Engineer: The target is a SnoaL-like protein from Thermosporothrix: MINVICAEDCGNAPKKQQLKDYTIACANNNFSSAAAFVTDTIVWDIVGQERFEGINRYTQALERLKEENITELHIENIITHGNTGAINGTKKLGNGTTIAFCDVFIFTSTRRNSSIKAISSYRIPLCS

The starting nanobody, numbered sequentially along its chain, is: QVQLVESGGGLVQAGGSLRLSCVVSGSISSSGVSGWYRQAPGKQRELVAAITSNGRTRYVDSVKGRFTISKDNAKKTVYLQMNSLKPEDTADYFCNLADFSLYYSNVWGQGTQVTVSS

Here is the predicted structure of the unmutated complex.
Amino acid sequence: MINVICAEDCGNAPKKQQLKDYTIACANNNFSSAAAFVTDTIVWDIVGQERFEGINRYTQALERLKEENITELHIENIITHGNTGAINGTKKLGNGTTIAFCDVFIFTSTRRNSSIKAISSYRIPLCS
Amino acid sequence: QVQLVESGGGLVQAGGSLRLSCVVSGSISSSGVSGWYRQAPGKQRELVAAITSNGRTRYVDSVKGRFTISKDNAKKTVYLQMNSLKPEDTADYFCNLADFSLYYSNVWGQGTQVTVSS
């Protein structure tokens, strides 16, 4: 069970709710649910590491790169404007490691029912 | 407590159609992903279709163009319309709700059997 910590106004807009839902799905390794938020042509760029194009490579990458034993997900900020969004926070693992993250998202449109077409991910392990 | 009750399974000949329903009872947030999964004997459970709270859908390749997931928020019901059924679609079908409120939950129904005869 992952303890999710988020401010009271976390996800108080449709696109913010999408980013929160996506992030929680990924943290719980529910990749079938995570994939429901993205397009078939999704581009996932793990900055400084690796880039994946298309839903099949994206899904394979999620499984290969999944984080095990997350005990806490702290969502600090969710910011949306137009077809762009960002979410940052930290993840605590069972072994005491903390990973800071920031994901930047591009949606297909500004509409509330749009899909995510691109994600740029930043990960920084923190000293424990 | 959230509960999911599936219905609409049964025996149908190849080429036929079925519509599965999943009624959600109890307290539920407006966020999350609903889905249908299936498990054939001796096989692992696989995603069939998913629908997000904002209506975005995703299908496994083997059912694209034949199956349609939808939901009716007023009735708290998730549907799977299955057309052009094939014997390989024979499986137990399970409704799933992943609720992404502050206390993540992942709830399963007990399943409904679909059998497609040749």

Analyst: All structures and binding changes here are computed predictions, not experimental observations.

Engineer: The first round pairs Ser30Gly in the binder's CDR1 with Asn54Phe in CDR2. Should this variant bind worse than the starting design?

Analyst: No, it is predicted to bind far better, and becomes the parent sequence. Binder position 30 makes no lasting contact either way. Asn54 hydrogen-bonds to the backbone of target Arg112 and touches Asn113. Phe54 trades that bond for contact with helical Pro14, Gln17 and Gln18, while binder Leu102 gains target Val4. The ring's broad surface plausibly helps, but neither mutation is tested alone.

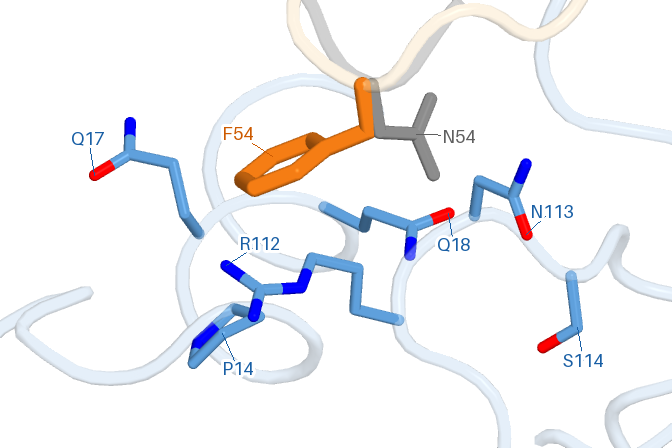
Asn54Phe near target Pro14, Gln17, Gln18 and Arg112, with the old side chain gray, the new one orange and target residues blue. Dashes in these pictures mark polar contacts in a single prediction; the text follows the consensus of the predictions, so the two can differ.

Engineer: Does Arg56Gln, in CDR2, reduce the predicted affinity?

Analyst: No, it raises it greatly in the model, and joins the parent sequence. Arg56 hydrogen-bonds to target Ser115. Gln56 instead bonds to target Gln18 and the Ser114 backbone, and rests against Asn113. A shorter amide that both donates and accepts hydrogen bonds seems to suit this spot between helix and loop.

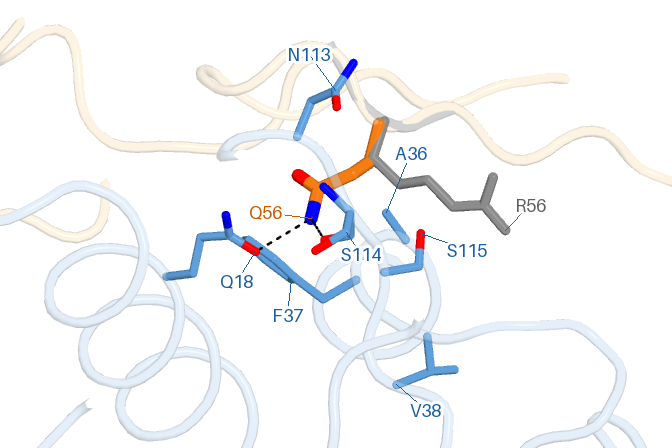
Arg56Gln near target Gln18, Asn113, Ser114 and Ser115.

Engineer: Does Thr52Arg, also in CDR2, raise, lower or preserve binding?

Analyst: It lowers predicted binding sharply, so Thr52 stays. Both side chains contact target Ala36 and Phe37, but arginine also bonds to Gln18 and the Ser114 backbone. Binder Gln56 loses those same partners and shifts to the Asn113 backbone, while binder Phe54 loses Gln18. The long side chain apparently displaces well-placed neighbors.

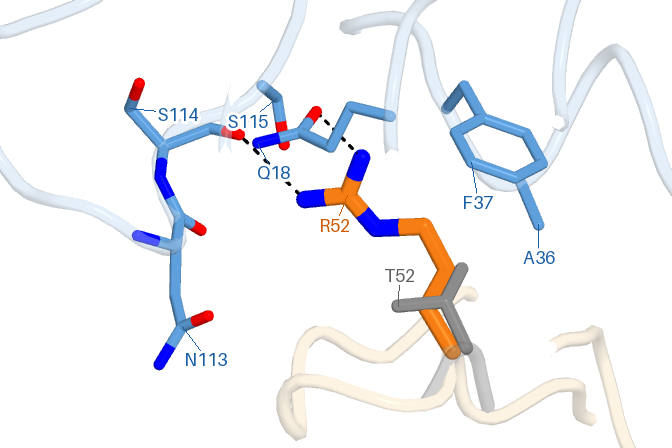
Thr52Arg near target Gln18, Ala36, Phe37 and Ser114.

Engineer: Does Phe54His help or hurt?

Analyst: It hurts, by the prediction, and is dropped. Histidine keeps target Gln17 and Gln18 and adds a hydrogen bond to Asp21, but loses Pro14 and Phe37, which phenylalanine touches in the parent sequence. Covering those nonpolar residues seems worth more than the polar bond.

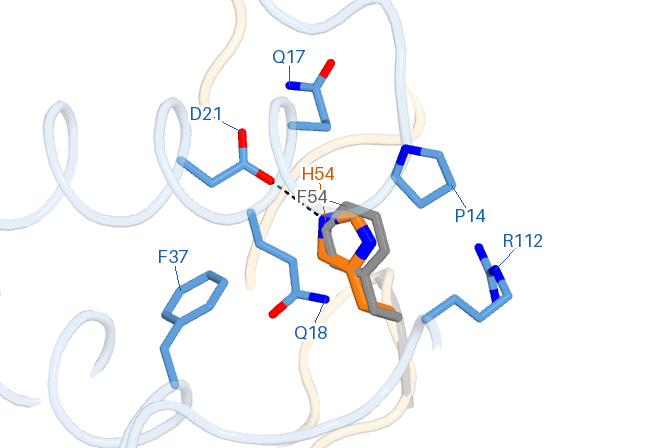
Phe54His near target Pro14, Gln17, Gln18, Asp21 and Phe37.

Engineer: Will Ser31Asp in CDR1, together with Phe54Ile, let the binder engage more strongly?

Analyst: No, less strongly in the model, so neither is kept. Binder Ser31 hydrogen-bonds to target Gln17 and Asp21. Aspartate keeps Gln17 and forms a salt bridge with Lys20, but puts its negative charge beside Asp21. Binder Ile54 touches target Gln18 and Asn113 while losing Pro14, Gln17 and Phe37. Repulsion, lost coverage or both could be responsible.

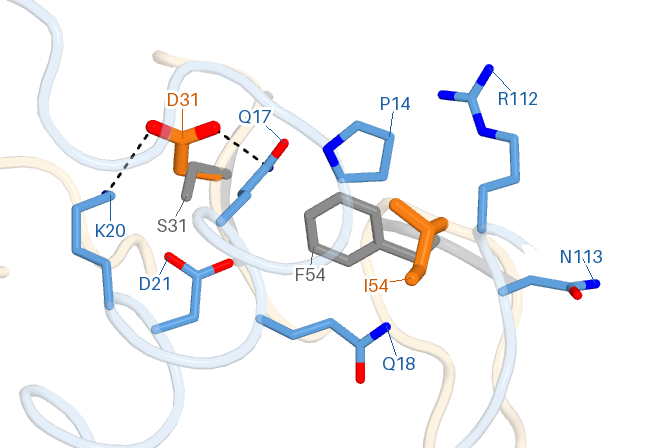
Phe54Ile and Ser31Asp near target Pro14, Gln17, Gln18, Lys20 and Asp21.

Engineer: Should Arg58Ser in CDR2, with Phe100His in CDR3, bind worse than the parent sequence?

Analyst: Yes, far worse by prediction, and the pair is discarded. Binder Arg58 bonds to the backbone of target Ala35 and Val38, lies against Ala35, Ala36 and Ile55, and forms a salt bridge with Asp40. Binder Phe100 covers target Asp21, Ile24, Ala25 and Ser33. Serine lacks arginine's reach and charge, and histidine is more polar than phenylalanine, but the variant cannot be placed reliably, so its contacts are unknown.

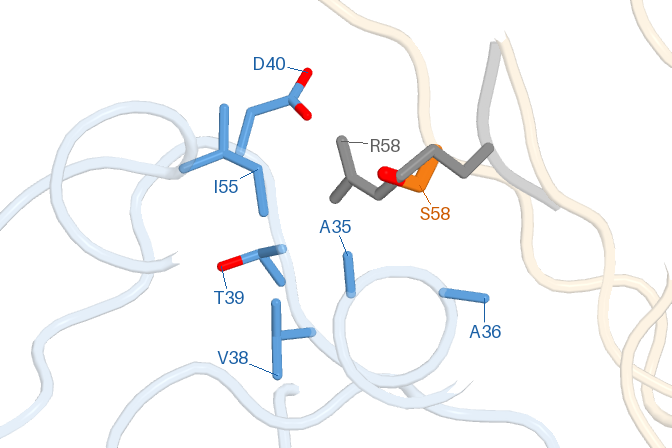
Arg58Ser near target Ala35, Ala36, Val38, Asp40 and Ile55.

Engineer: Does Leu102Asp, in CDR3, reduce the modelled affinity?

Analyst: No, predicted affinity stays about the same, and Leu102 remains. Leucine rests against Val4 on a target strand, which aspartate only grazes. That hydrophobic contact appears to contribute little.

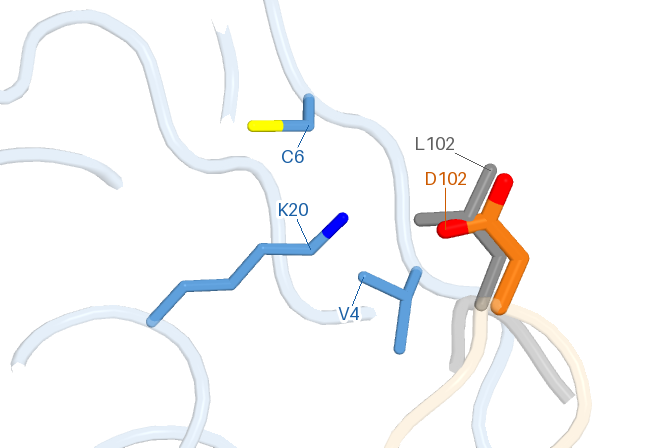
Leu102Asp near target Val4, Cys6 and Lys20.

Engineer: What do Val33Ile in CDR1 and Tyr104His in CDR3 do to binding?

Analyst: They lower it greatly in the prediction, and are set aside. Binder Val33 sits against target Ser33 and Phe37, while binder Tyr104 lies on target Ile24 and Asn28 and hydrogen-bonds to Asn30. The variant has no dependable modelled arrangement. Isoleucine might crowd its site, or histidine might fall short of tyrosine's partners.

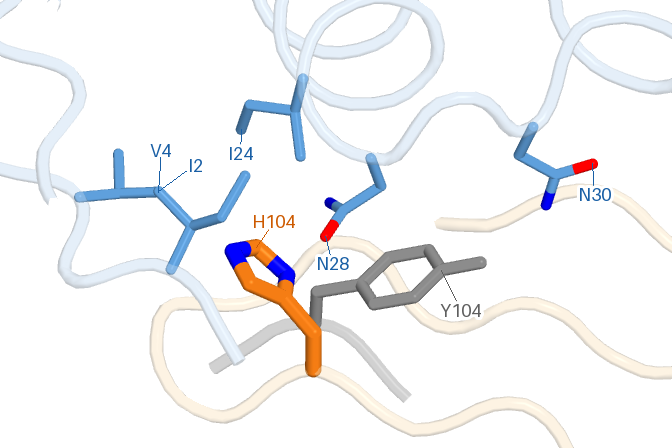
Tyr104His near target Ile24, Asn28 and Asn30.

Engineer: Does Leu102Glu help or hurt?

Analyst: Neither, according to the model, so the parent sequence stands. Glutamate gives up target Val4 and finds no steady partner. As with aspartate, this position seems to tolerate a charge.

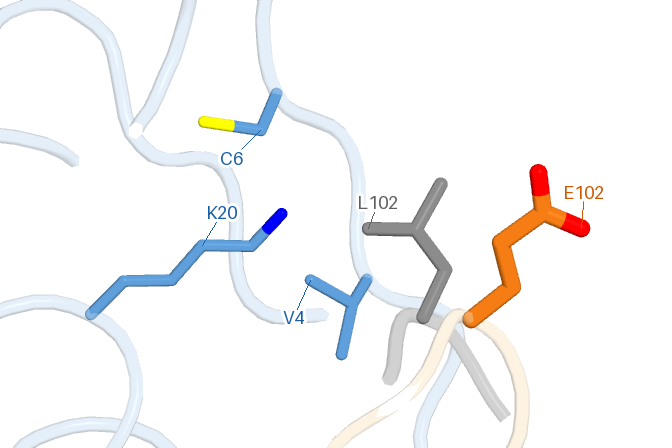
Leu102Glu near target Val4, Cys6 and Lys20.

Engineer: Will Gly32Val, in CDR1, strengthen engagement?

Analyst: Yes, stronger binding is predicted, and Val32 enters the parent sequence. Glycine only brushes target Asp21, and valine makes no persistent contact. Elsewhere, the backbone of binder Phe100 gains a hydrogen bond to target Lys20, while binder Ser31 loses its bond to target Gln17. These contacts don't clearly explain the gain; valine may restrain a flexible loop.

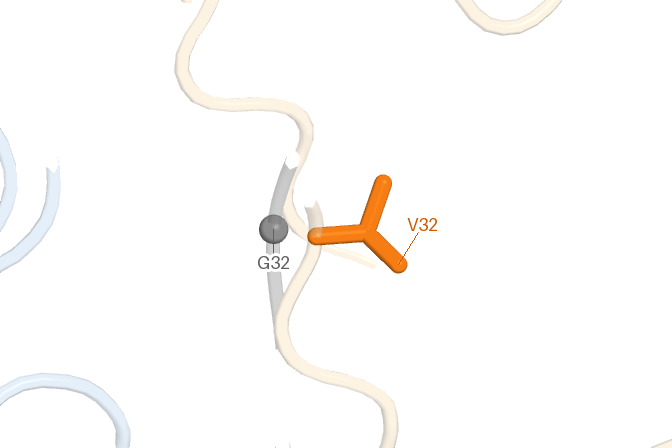
Gly32Val, with no target residue close enough to be drawn.

Engineer: Should Gln56Arg, restoring the original residue, bind worse?

Analyst: Yes, it is expected to bind far worse, so Gln56 stays. Arginine lies along target Asn113, Ser114 and Ser115 and bonds to Ser115, but lacks glutamine's bonds to Gln18 and the Ser114 backbone. Binder Phe54 also loses target Phe37. This supports the idea that linking helix and loop matters here.

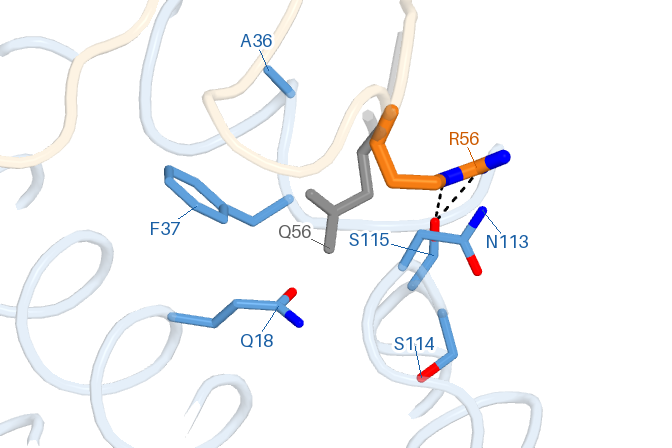
Gln56Arg near target Gln18, Asn113, Ser114 and Ser115.

Engineer: Does Ser31His reduce the computed affinity?

Analyst: Yes, the model has it falling, and Ser31 is retained. Histidine keeps serine's hydrogen bond to target Asp21 and adds contact with Gln17. However, binder Tyr104 loses target Ile24, and binder Phe100 loses its bond to target Lys20. The extra bulk may shift how CDR3 sits.

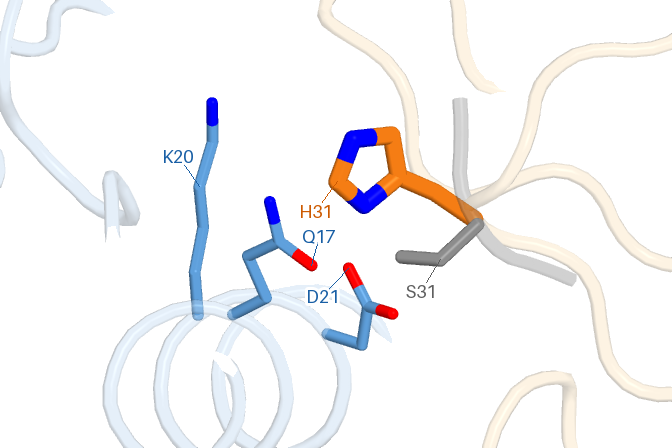
Ser31His near target Gln17, Lys20 and Asp21.

Engineer: Do Ser31Thr and Phe54His together raise, lower or preserve binding?

Analyst: They lower predicted binding steeply, and neither carries forward. Binder Thr31 loses the bond to target Asp21 despite having a hydroxyl, and His54 again misses target Pro14 and Phe37. Histidine alone is unfavorable in an earlier parent sequence, so threonine's share is uncertain.

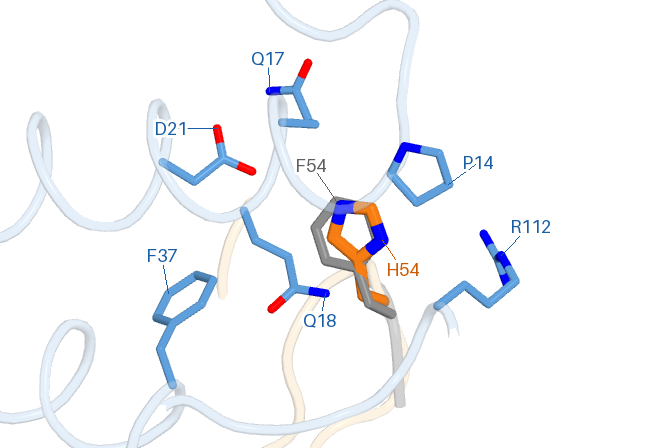
Phe54His near target Pro14, Gln17, Gln18 and Phe37.

Engineer: Does Ser101Gly, in CDR3, help or hurt?

Analyst: Neither, in the prediction, and Ser101 remains. Serine skims target Ile24, and glycine has no stable contact. Binder Phe100 loses target Ser33 and its Lys20 bond, and binder Leu102 loses target Val4, suggesting that these contacts are dispensable.

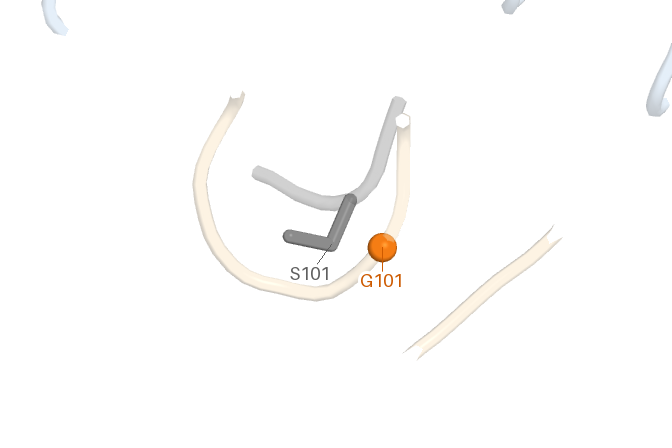
Ser101Gly, with no target residue near enough to be shown.

Engineer: Will Arg58Leu with Tyr104Thr make the binder engage more strongly?

Analyst: No, far less strongly by prediction, so both are dropped. Leucine cannot supply arginine's hydrogen bonds or its salt bridge to target Asp40, and threonine lacks the ring that covers target Ile24 and Asn28. Either could matter, but no trustworthy bound structure emerges to show what changes.

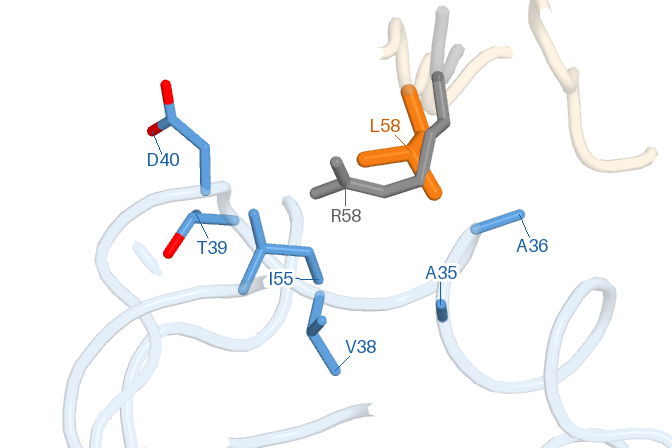
Arg58Leu near target Ala35, Val38, Asp40 and Ile55.

Engineer: Should Ser101Gly combined with Leu102Tyr bind worse?

Analyst: No, about the same is expected, and the parent sequence is unchanged. Here binder Leu102 touches target Val4 and Cys10, whereas neither Tyr102 nor Gly101 holds a steady contact. This stretch of CDR3 again looks permissive.

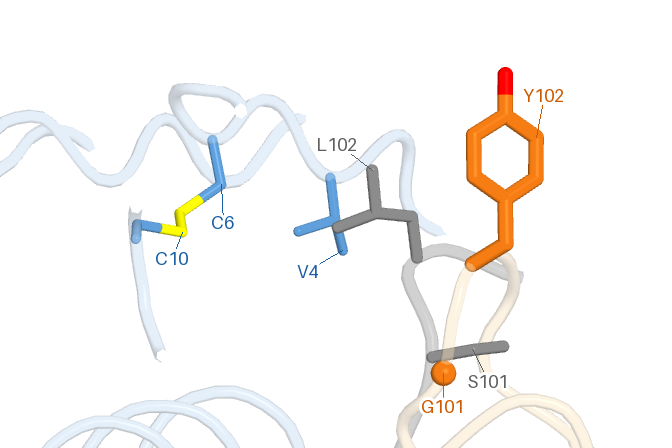
Leu102Tyr and Ser101Gly near target Val4, Cys6 and Cys10.

Engineer: Does Phe100Asn reduce the predicted affinity?

Analyst: Yes, the modelled drop is large, so Phe100 stays. Its ring covers target Asp21, Ile24, Ala25 and Ser33, whereas asparagine makes no lasting contact. Binder Ser31, Phe54 and Arg58 each lose a partner too, although Val32 and Val33 gain some. The ring probably both buries nonpolar surface and helps seat the other loops.

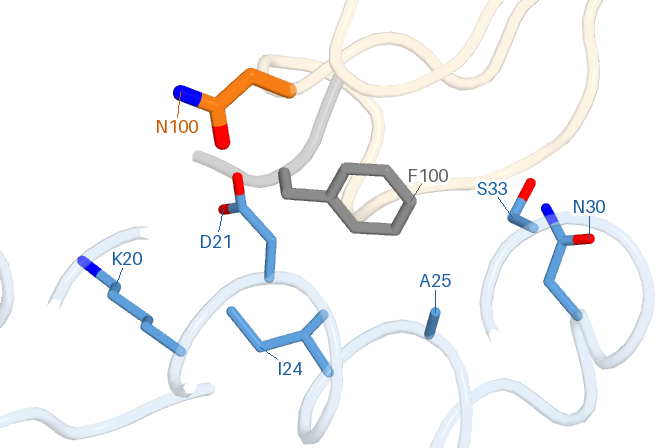
Phe100Asn near target Asp21, Ile24, Ala25 and Ser33.

Engineer: Do Thr52Ser and Tyr104Gly together help or hurt?

Analyst: They hurt greatly in the model, and are not kept. Without threonine's methyl group, binder Ser52 keeps target Phe37 but loses Ala36. Binder Gly104 only grazes target Ile24 and Asn28 and loses the bond to Asn30. Removing the ring looks like the larger loss, but the effects are not separated.

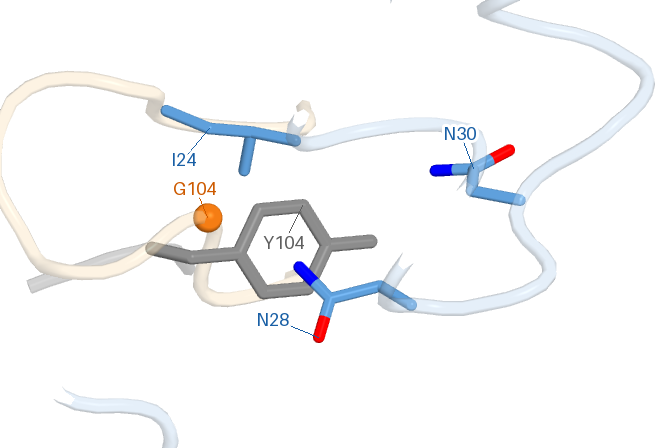
Tyr104Gly near target Ile24, Asn28 and Asn30.

Engineer: Which design is best overall?

Analyst: The one carrying Ser30Gly, Gly32Val, Asn54Phe and Arg56Gln, predicted to bind far better than the start, with a confidently modelled interface: QVQLVESGGGLVQAGGSLRLSCVVSGSISGSVVSGWYRQAPGKQRELVAAITSFGQTRYVDSVKGRFTISKDNAKKTVYLQMNSLKPEDTADYFCNLADFSLYYSNVWGQGTQVTVSS

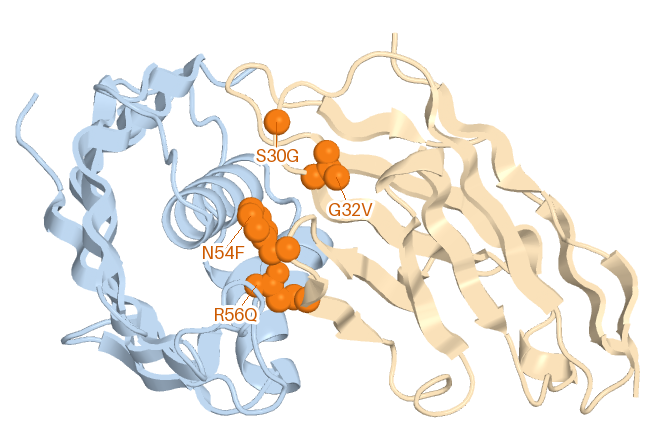
The whole final complex, with the target pale blue, the binder pale orange and side chains that differ from the start as orange spheres.

Engineer: What does this target want from a binder?

Analyst: The predictions favor phenylalanine at binder position 100, over target Ile24 and Ala25, and at 54, reaching target Pro14 and Phe37. They favor glutamine at 56, linking target Gln18 to the Ser114 backbone, with a compact threonine at 52 leaving it room. In CDR1, they favor a small serine at 31, bonding to target Asp21, and valine over glycine at 32.

Binder Arg58, paired with target Asp40, and Tyr104, against target Ile24, Asn28 and Asn30, also look worth keeping, as does Val33, though each is changed only alongside another mutation. Binder positions 101 and 102 tolerate the replacements tried.

The predictions disfavor arginine at 52 or 56, histidine at 31, and smaller polar residues in place of either phenylalanine. A new hydrogen bond appears to be a poor trade when it displaces a neighbor or uncovers nonpolar surface.